Reading the interface of a minibinder against a Sel1 repeat protein

The target is a Sel1 repeat family protein from Opitutae, possibly just one domain of it.

Target sequence: MFEEGKGVLQDYKQAAKWYTKAAEQEWDQDKIGDFYLEGKGVPQSYVKAHMWYNIRAANGWSDGESKRDNVAKKMTSDQIAEAQRMALEMVEANPKLMRD

Starting minibinder, 82 residues: SVEEELRRLAREKERVEREIARLRRVARRLERELEEARRRRSSSSAVLAAALKSTETKVIKASNRLVNILIRMIRKRWRLSQ

The two are predicted to dock like this:
């Protein structure tokens, strides 16, 4: 759950920590992707946004597929390949990112 | 069963891998044809460039499908080891 109502930068950093922890348990993986897409609480990264959206898509969520494909329009082929490798590495290191 | 699902995913993985290999062969052929068309200043270079871009887009889409398959297989194999 987000914390709101405190300073904007502090709220974003706290929310990014919570969404990152939830994403490691397969929850809200699109939300941490959104934070990377916009650079909220984390350095902006299309590669990391794509990675998280792709993991969400692999978990069966169609909004993850849509967001992955949308961010890919802003990326080079090399950046997409890097994001794809990172998704594999992330799940190999932590299979709990994937739903049963 | 998890084993049945892994076998299904493995078959799908093989199909997608073959499709990626096929698409990459098409892309390599189009790259060669495009380079030659540009040397000859052929009017076909525009059509070849569009076909190459379309093929590269298909490689990206197939690669996304492959990554999703591999990721799901990792999870299923991990479940079997628990």
């Amino acid at each position: 759950m987000f914390e709101e109502g405190k300073g904007v930068l502090q709220d974003y950093k706290q929310a990014a920590k919570w969404y990152t922890k939830a994403a490691e348990q397969e929850w809200d993986q699109d939300k941490i992707g959104d934070f990377y897409l916009e650079g909220k609480g984390v350095p902006q990264s299309y590669v990391k946004a794509h990675m998280w959206y792709n993991i969400r898509a692999a978990n069966g969520w169609s909004d993850g597929e849509s967001k992955r494909d949308n961010v890919a329009k802003k990326m080079t082929s090399d950046q997409i390949a890097e994001a794809q490798r990172m998704a594999l590495e992330m799940v190999e290191a932590n299979p709990k990112l994937m739903r049963d | 069963s998890v084993e049945e699902e892994l076998r299904r995913l493995a078959r799908e993985k093989e199909r997608v891998e073959r499709e990626i290999a096929r698409l990459r062969r098409v892309a390599r052929r189009l790259e060669r044809e495009l380079e030659e068309a540009r040397r000859r200043r052929s009017s076909s270079s525009a059509v070849l460039a569009a076909a190459l871009k379309s093929t590269e887009t298909k490689v990206i889409k197939a690669s996304n499908r492959l990554v999703n398959i591999l990721i799901r297989m990792i999870r299923k194999r991990w479940r079997l080891s628990q």

The site is mostly helical, taking in target residues N54 to N59, R68 and the stretch from S77 to L97, followed by a loop at M98 to D100. The binder meets it with its second helix. Both the structures and the effects on binding are computed rather than measured, and may be mistaken. Each design is compared with the baseline, the best design so far.

Problem: Would A37V hurt how this binder sticks to the target?

Solution: Yes, it is predicted to hurt, so the starting design remains the baseline. Position 37 lies in the binder's first helix, where neither side chain keeps hold of the target. The contacts do not explain the loss, though valine's lower preference for helices may contribute.

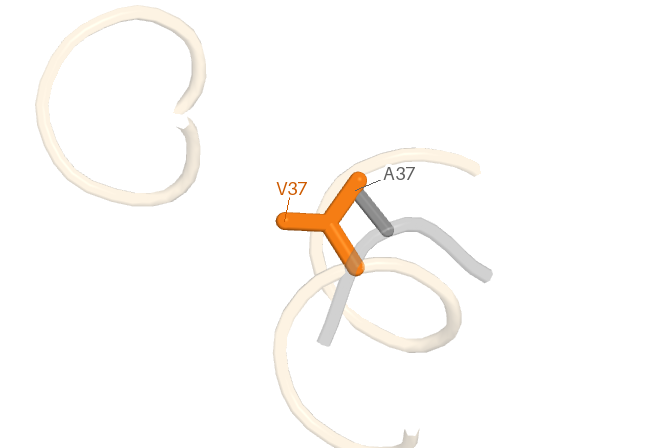
A37V, with the old side chain gray and the new one orange; target residues, blue in other close-ups, are too distant to draw. The close-ups each come from a single predicted structure, whose polar contacts are dashed; only those that persist from model to model count as bonds in the text.

Problem: In brief, what is the expected effect of V67F on binding?

Solution: It is expected to enhance binding, and this design becomes the baseline. On the binder's second helix, valine rests against target Q84 and L88. Phenylalanine keeps both and reaches target N54 and A87, suggesting that its ring fills space valine leaves open. Binder S63 also gains a hydrogen bond to target Q84, and binder R75 one to the backbone of target R99, although binder N64, N68 and I71 give up some packing.

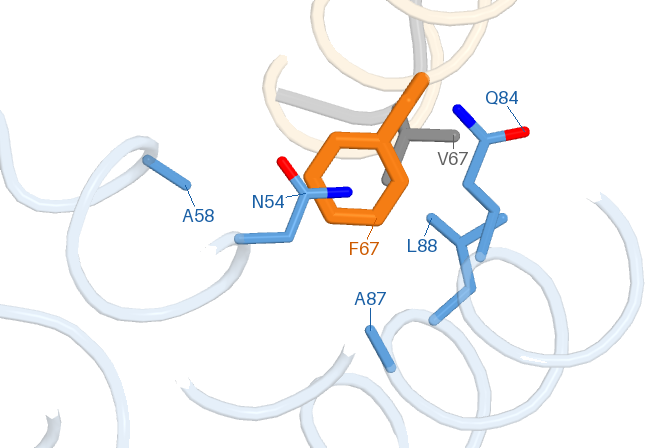
V67F among target N54, A58, Q84, A87 and L88.

Problem: If R75G were made, would you call the result a stronger or weaker binder?

Solution: Much weaker, by prediction, so arginine stays. Late in the second helix, binder R75 lies against target M98 and hydrogen-bonds to the backbone of target R99. Glycine makes no lasting contact. Losing the long, positive side chain probably loosens the hold on this loop, and glycine may also destabilize the helix.

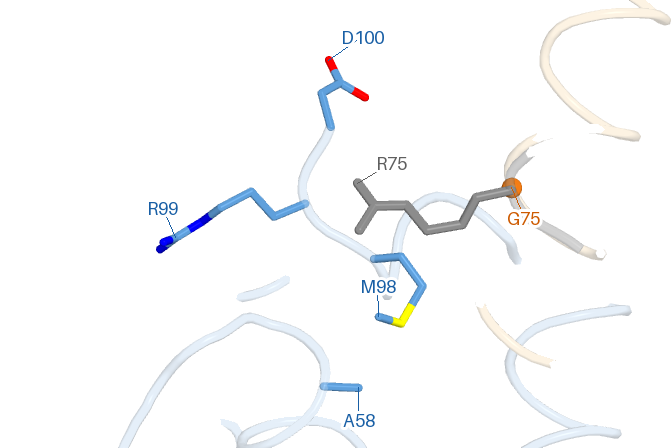
R75G beside target M98, R99 and D100.

Problem: Would F67I harm the binder's grip?

Solution: Yes, harm is predicted, and the baseline stands. Isoleucine touches target Q84 and L88, as valine does, but misses N54 and A87. The hydrogen bonds that binder S63 and R75 gain with phenylalanine disappear too. Being hydrophobic seems insufficient without the shape to span this patch.

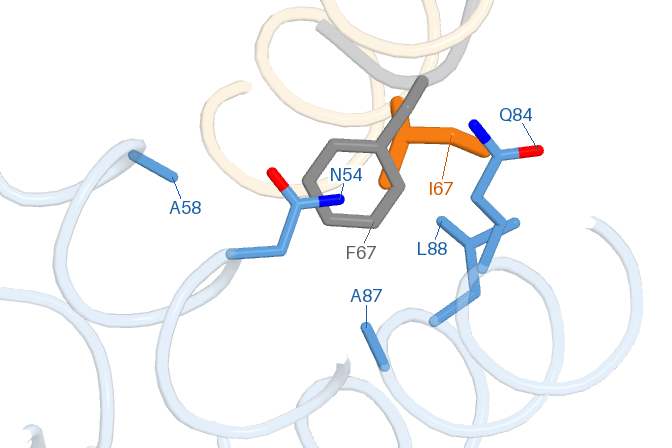
F67I with target N54, Q84, A87 and L88.

Problem: What is the short answer on how F67W should affect binding?

Solution: It is expected to have no real effect, so phenylalanine is kept. Tryptophan covers the same target residues, adds A58, and hydrogen-bonds to the side chain and backbone of target N54. Elsewhere, binder R24 gains a salt bridge with target D78, while binder S63 and N64 lose hydrogen bonds to target Q84. The larger ring apparently fits, with gains and losses that may cancel.

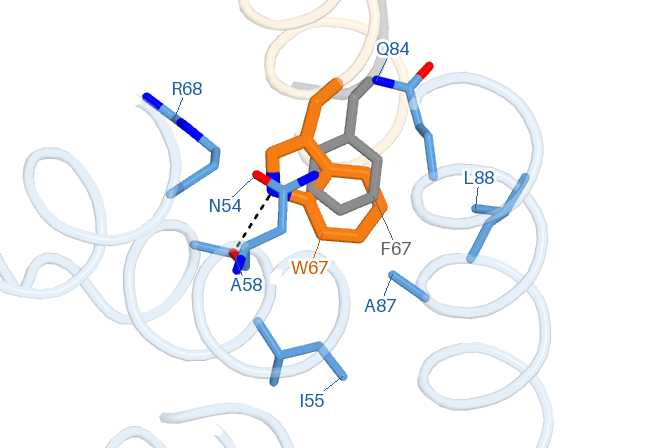
F67W surrounded by target N54, A58, Q84, A87 and L88.

Problem: With N64D, would you call the binder stronger or weaker?

Solution: Weaker, as modelled, and the change is dropped. Both side chains hydrogen-bond from the second helix to target Q84, but aspartate brings a negative charge close to target D69. Repulsion is a likely cause, and binder S63 also loses a hydrogen bond to target Q84.

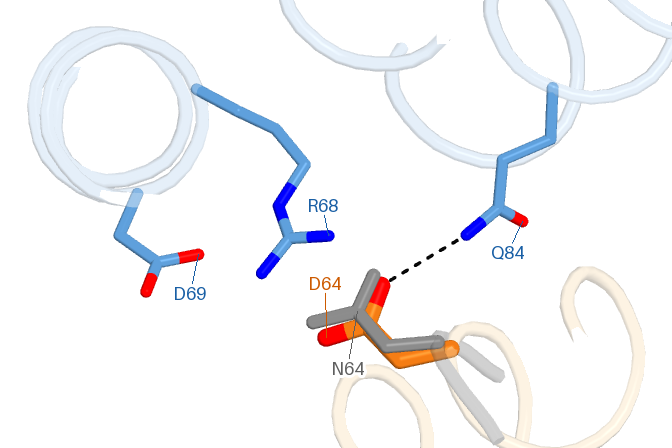
N64D near target R68, D69 and Q84.

Problem: Would L70N hurt binding?

Solution: No, the prediction shows little difference, and leucine stays. At this second-helix position, both leucine and asparagine lean on target L88. Binder I74 gains contact with target V91, while binder R75 loses it with target M98. Since a polar residue does about as well, position 70 seems to depend little on hydrophobic burial.

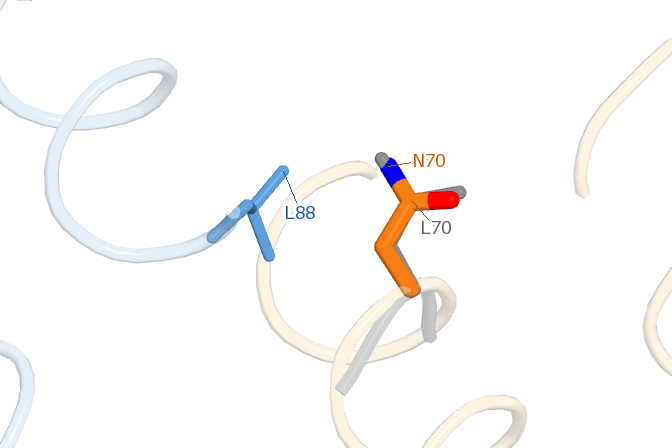
L70N next to target L88.

Problem: What should N64S do to binding?

Solution: It is expected to diminish binding greatly, so asparagine remains. Binder N64 hydrogen-bonds to target Q84, whereas serine only grazes it. Binder S63 loses a bond to the same glutamine, and binder R75 comes away from target M98. Serine is neutral and polar, but probably too short to do asparagine's job.

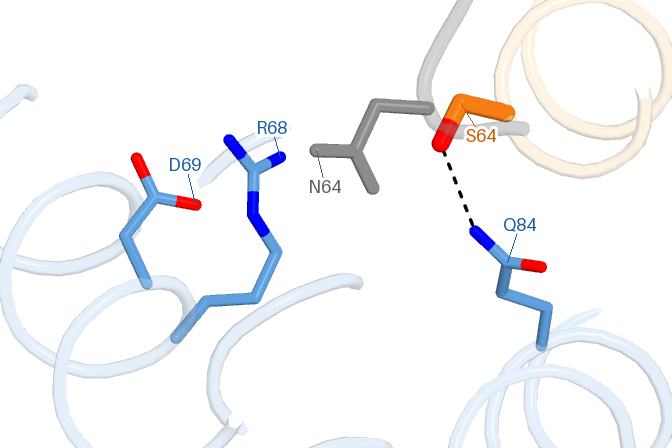
N64S with target R68, D69 and Q84.

Problem: Would F67M make a stronger or weaker binder?

Solution: Far weaker, according to the prediction, and the baseline holds. Methionine retains target Q84 and L88 but gives up N54 and A87, and binder I60 parts from target I80. A flexible chain may substitute poorly for a rigid ring, although the contacts do not clearly explain the size of the loss.

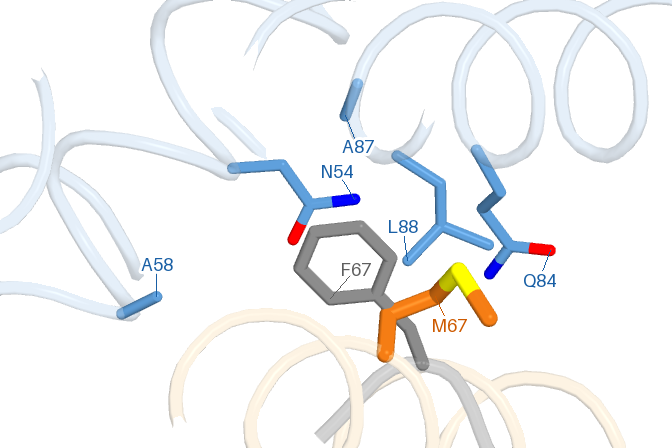
F67M among target N54, Q84, A87 and L88.

Problem: Would I71Y hurt how the binder holds on?

Solution: No, it is actually predicted to help, and it joins V67F in the baseline. One helical turn beyond binder F67, isoleucine contacts target L88 and V91. Tyrosine keeps V91, exchanges L88 for A58 and M98, and hydrogen-bonds to target N59. Binder I74 gains packing against target L88, V91 and M98, while binder R75 loses its bond to the backbone of target R99. The broader nonpolar contact plausibly outweighs that loss.

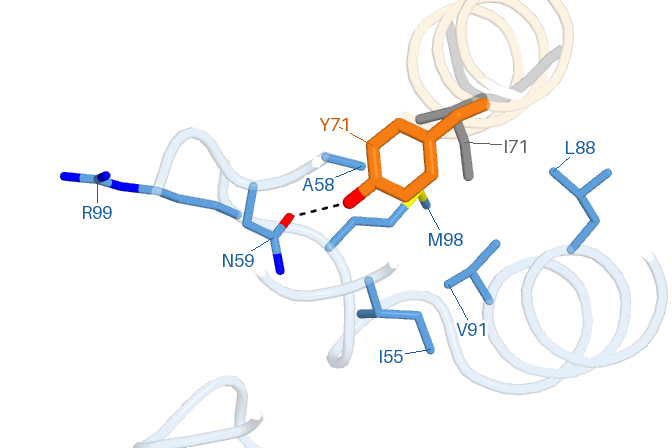
I71Y amid target A58, N59, L88, V91 and M98.

Problem: Put briefly, what effect is expected from S63K?

Solution: Binding is expected to fall sharply, so serine is retained. On the second helix, binder S63 hydrogen-bonds to target Q84 through both its backbone and its side chain. Lysine merely brushes target S77, A81 and Q84. Its long chain seems ill suited to a spot where a small hydroxyl group bonds at close range.

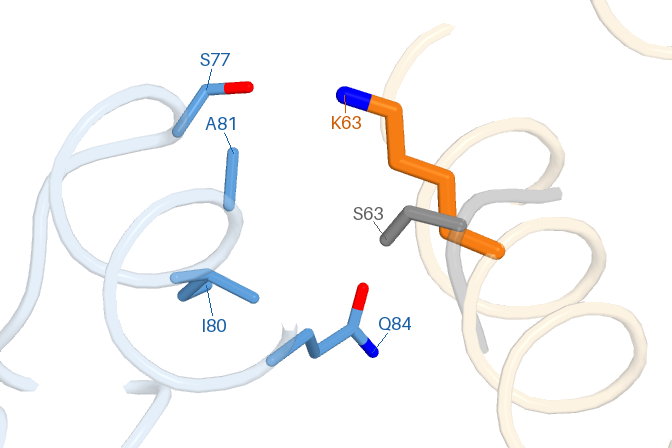
S63K beside target S77, I80, A81 and Q84.

Problem: If F67Q were made, would the binder be stronger or weaker?

Solution: Weaker, as computed, and the change is set aside. Glutamine lies against target Q84 and L88 and bonds to the Q84 backbone, but leaves target N54 and A87. Binder N64 and the binder S63 backbone also lose their bonds to target Q84. The new polar contact apparently cannot repay the lost ring.

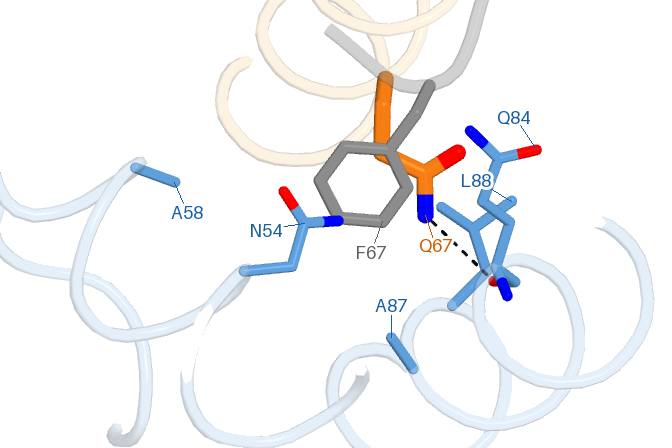
F67Q with target N54, Q84, A87 and L88.

Problem: Would S63E damage binding?

Solution: Yes, it is predicted to hurt badly, and the baseline is unchanged. Glutamate scarcely meets target Q84, so serine's hydrogen bonds vanish. The binder shifts, its I60 leaving target I80 and its F67 leaving target N54 and A87. Long residues of either charge fare poorly here, which points to size and lost bonding more than to the sign of the charge.

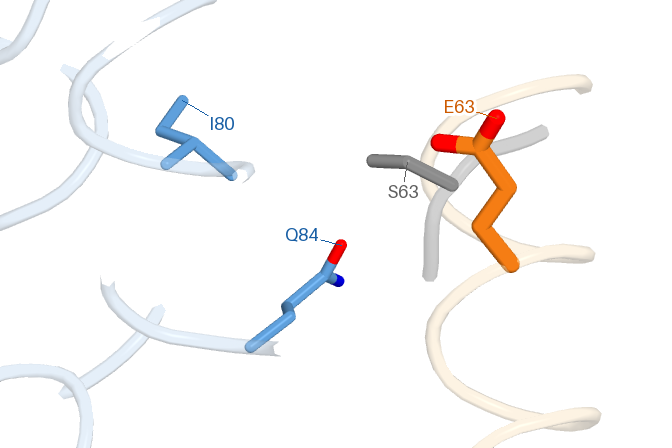
S63E near target I80 and Q84.

Problem: In short, how is V59I expected to affect binding?

Solution: No appreciable effect is expected, so valine stays. Binder V59, on the second helix, only skims target S77, and isoleucine finds no stable partner. Binder R79 loses a salt bridge with target D100, at no evident cost. Position 59 probably lies too near the rim for an extra carbon to matter.

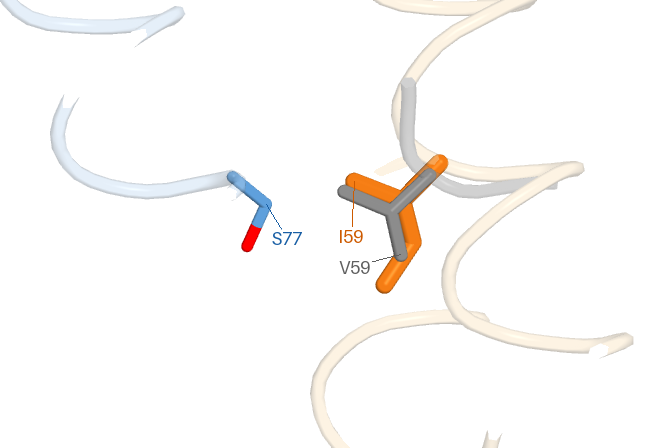
V59I next to target S77.

Problem: Would you call the F67T design stronger or weaker?

Solution: Much weaker in the prediction, so it is not carried forward. Threonine hydrogen-bonds to target N54 and touches Q84, but loses target A87 and L88. The binder moves, and its S63 no longer bonds to target Q84. A small polar side chain likely leaves too much of the patch uncovered.

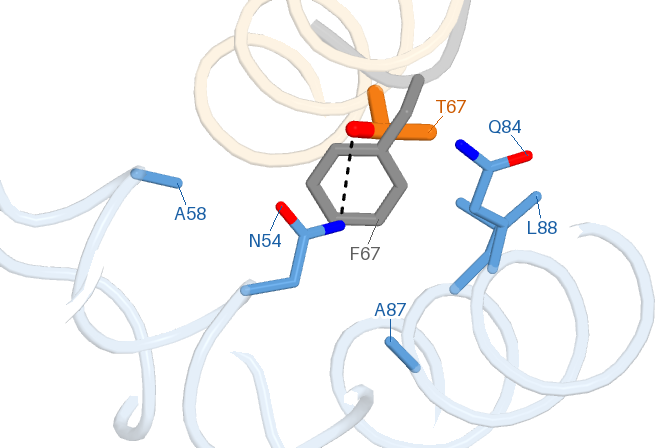
F67T among target N54, Q84, A87 and L88.

Problem: Would Y71F hurt the binder's attachment?

Solution: No, it is predicted to make no real difference, and tyrosine is kept. Phenylalanine preserves the packing against target A58, V91 and M98 but lacks the hydroxyl that bonds to target N59. Because only that group is removed, the comparison suggests that the ring supplies most of tyrosine's benefit.

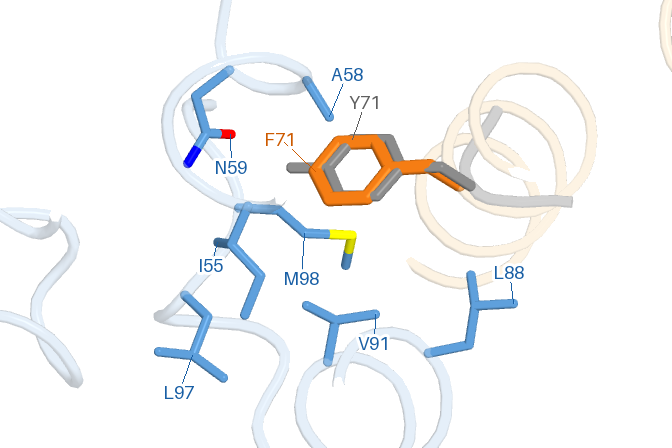
Y71F with target A58, N59, V91 and M98.

Problem: What, briefly, is the expected effect of F67Y?

Solution: It is expected to diminish binding, so phenylalanine remains. Tyrosine contacts target Q84 and L88 but loses N54 and A87. The binder repositions, breaking the bonds from its S63 to target Q84. The hydroxyl may find no comfortable place at the ring's tip, so an aromatic side chain alone is no guarantee of fit.

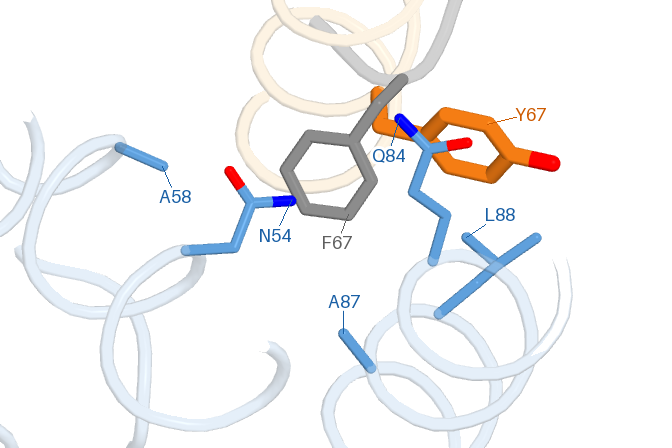
F67Y beside target N54, Q84, A87 and L88.

Problem: If R75Y were made, would you expect a stronger or weaker binder?

Solution: Far weaker, as modelled, and arginine stays. In this baseline arginine rests on target M98, while tyrosine also reaches target R99 and D100. Yet the binder shifts, its I60 leaving target I80, its F67 leaving target N54, and its S63 losing the backbone bond to target Q84. The ring may disturb the overall fit, and losing a positive charge near target D100 may add to the cost.

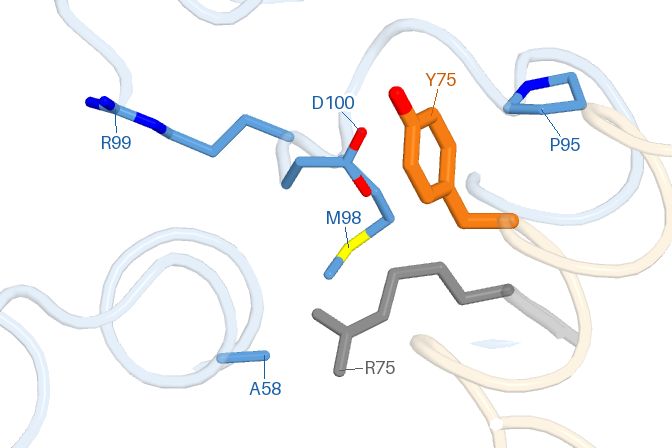
R75Y near target P95, M98, R99 and D100.

The best design overall carries V67F/I71Y. It is predicted to bind better than the starting design, and its interface is modelled with confidence.

Final sequence: SVEEELRRLAREKERVEREIARLRRVARRLERELEEARRRRSSSSAVLAAALKSTETKVIKASNRLFNILYRMIRKRWRLSQ

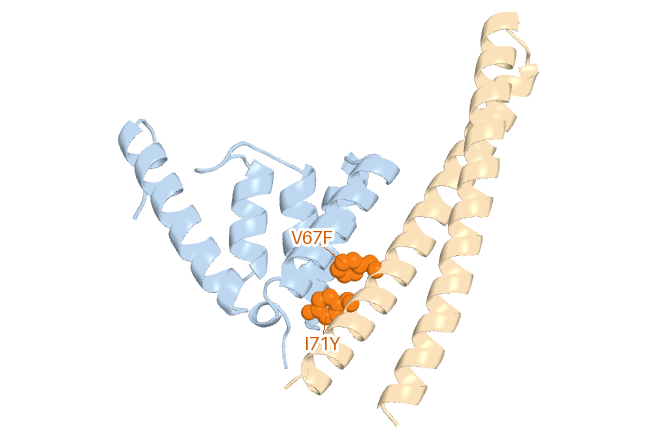
The whole final complex, with the target pale blue, the binder pale orange and the V67F/I71Y side chains as orange spheres.

The predictions favor a binder helix with aromatic rings at positions 67 and 71. Position 67 suits phenylalanine, or comparably tryptophan, spanning target N54, Q84, A87 and L88. Position 71 suits tyrosine or phenylalanine against target A58, V91 and M98. Alongside these, the predictions favor a small serine at binder position 63 and a neutral asparagine at 64, both bonding to target Q84, and arginine at 75 by the target's loop. Binder I60, I74 and W78 add packing, and binder R24 and R79 form salt bridges with target D78 and D100, though their importance is untested.

Binder positions 59 and 70 appear to tolerate the changes tried. For predicted binding, avoid long charged residues at 63, aspartate or serine at 64, nonaromatic residues or tyrosine at 67, glycine or tyrosine at 75, and valine at 37, even though that position lies away from the interface.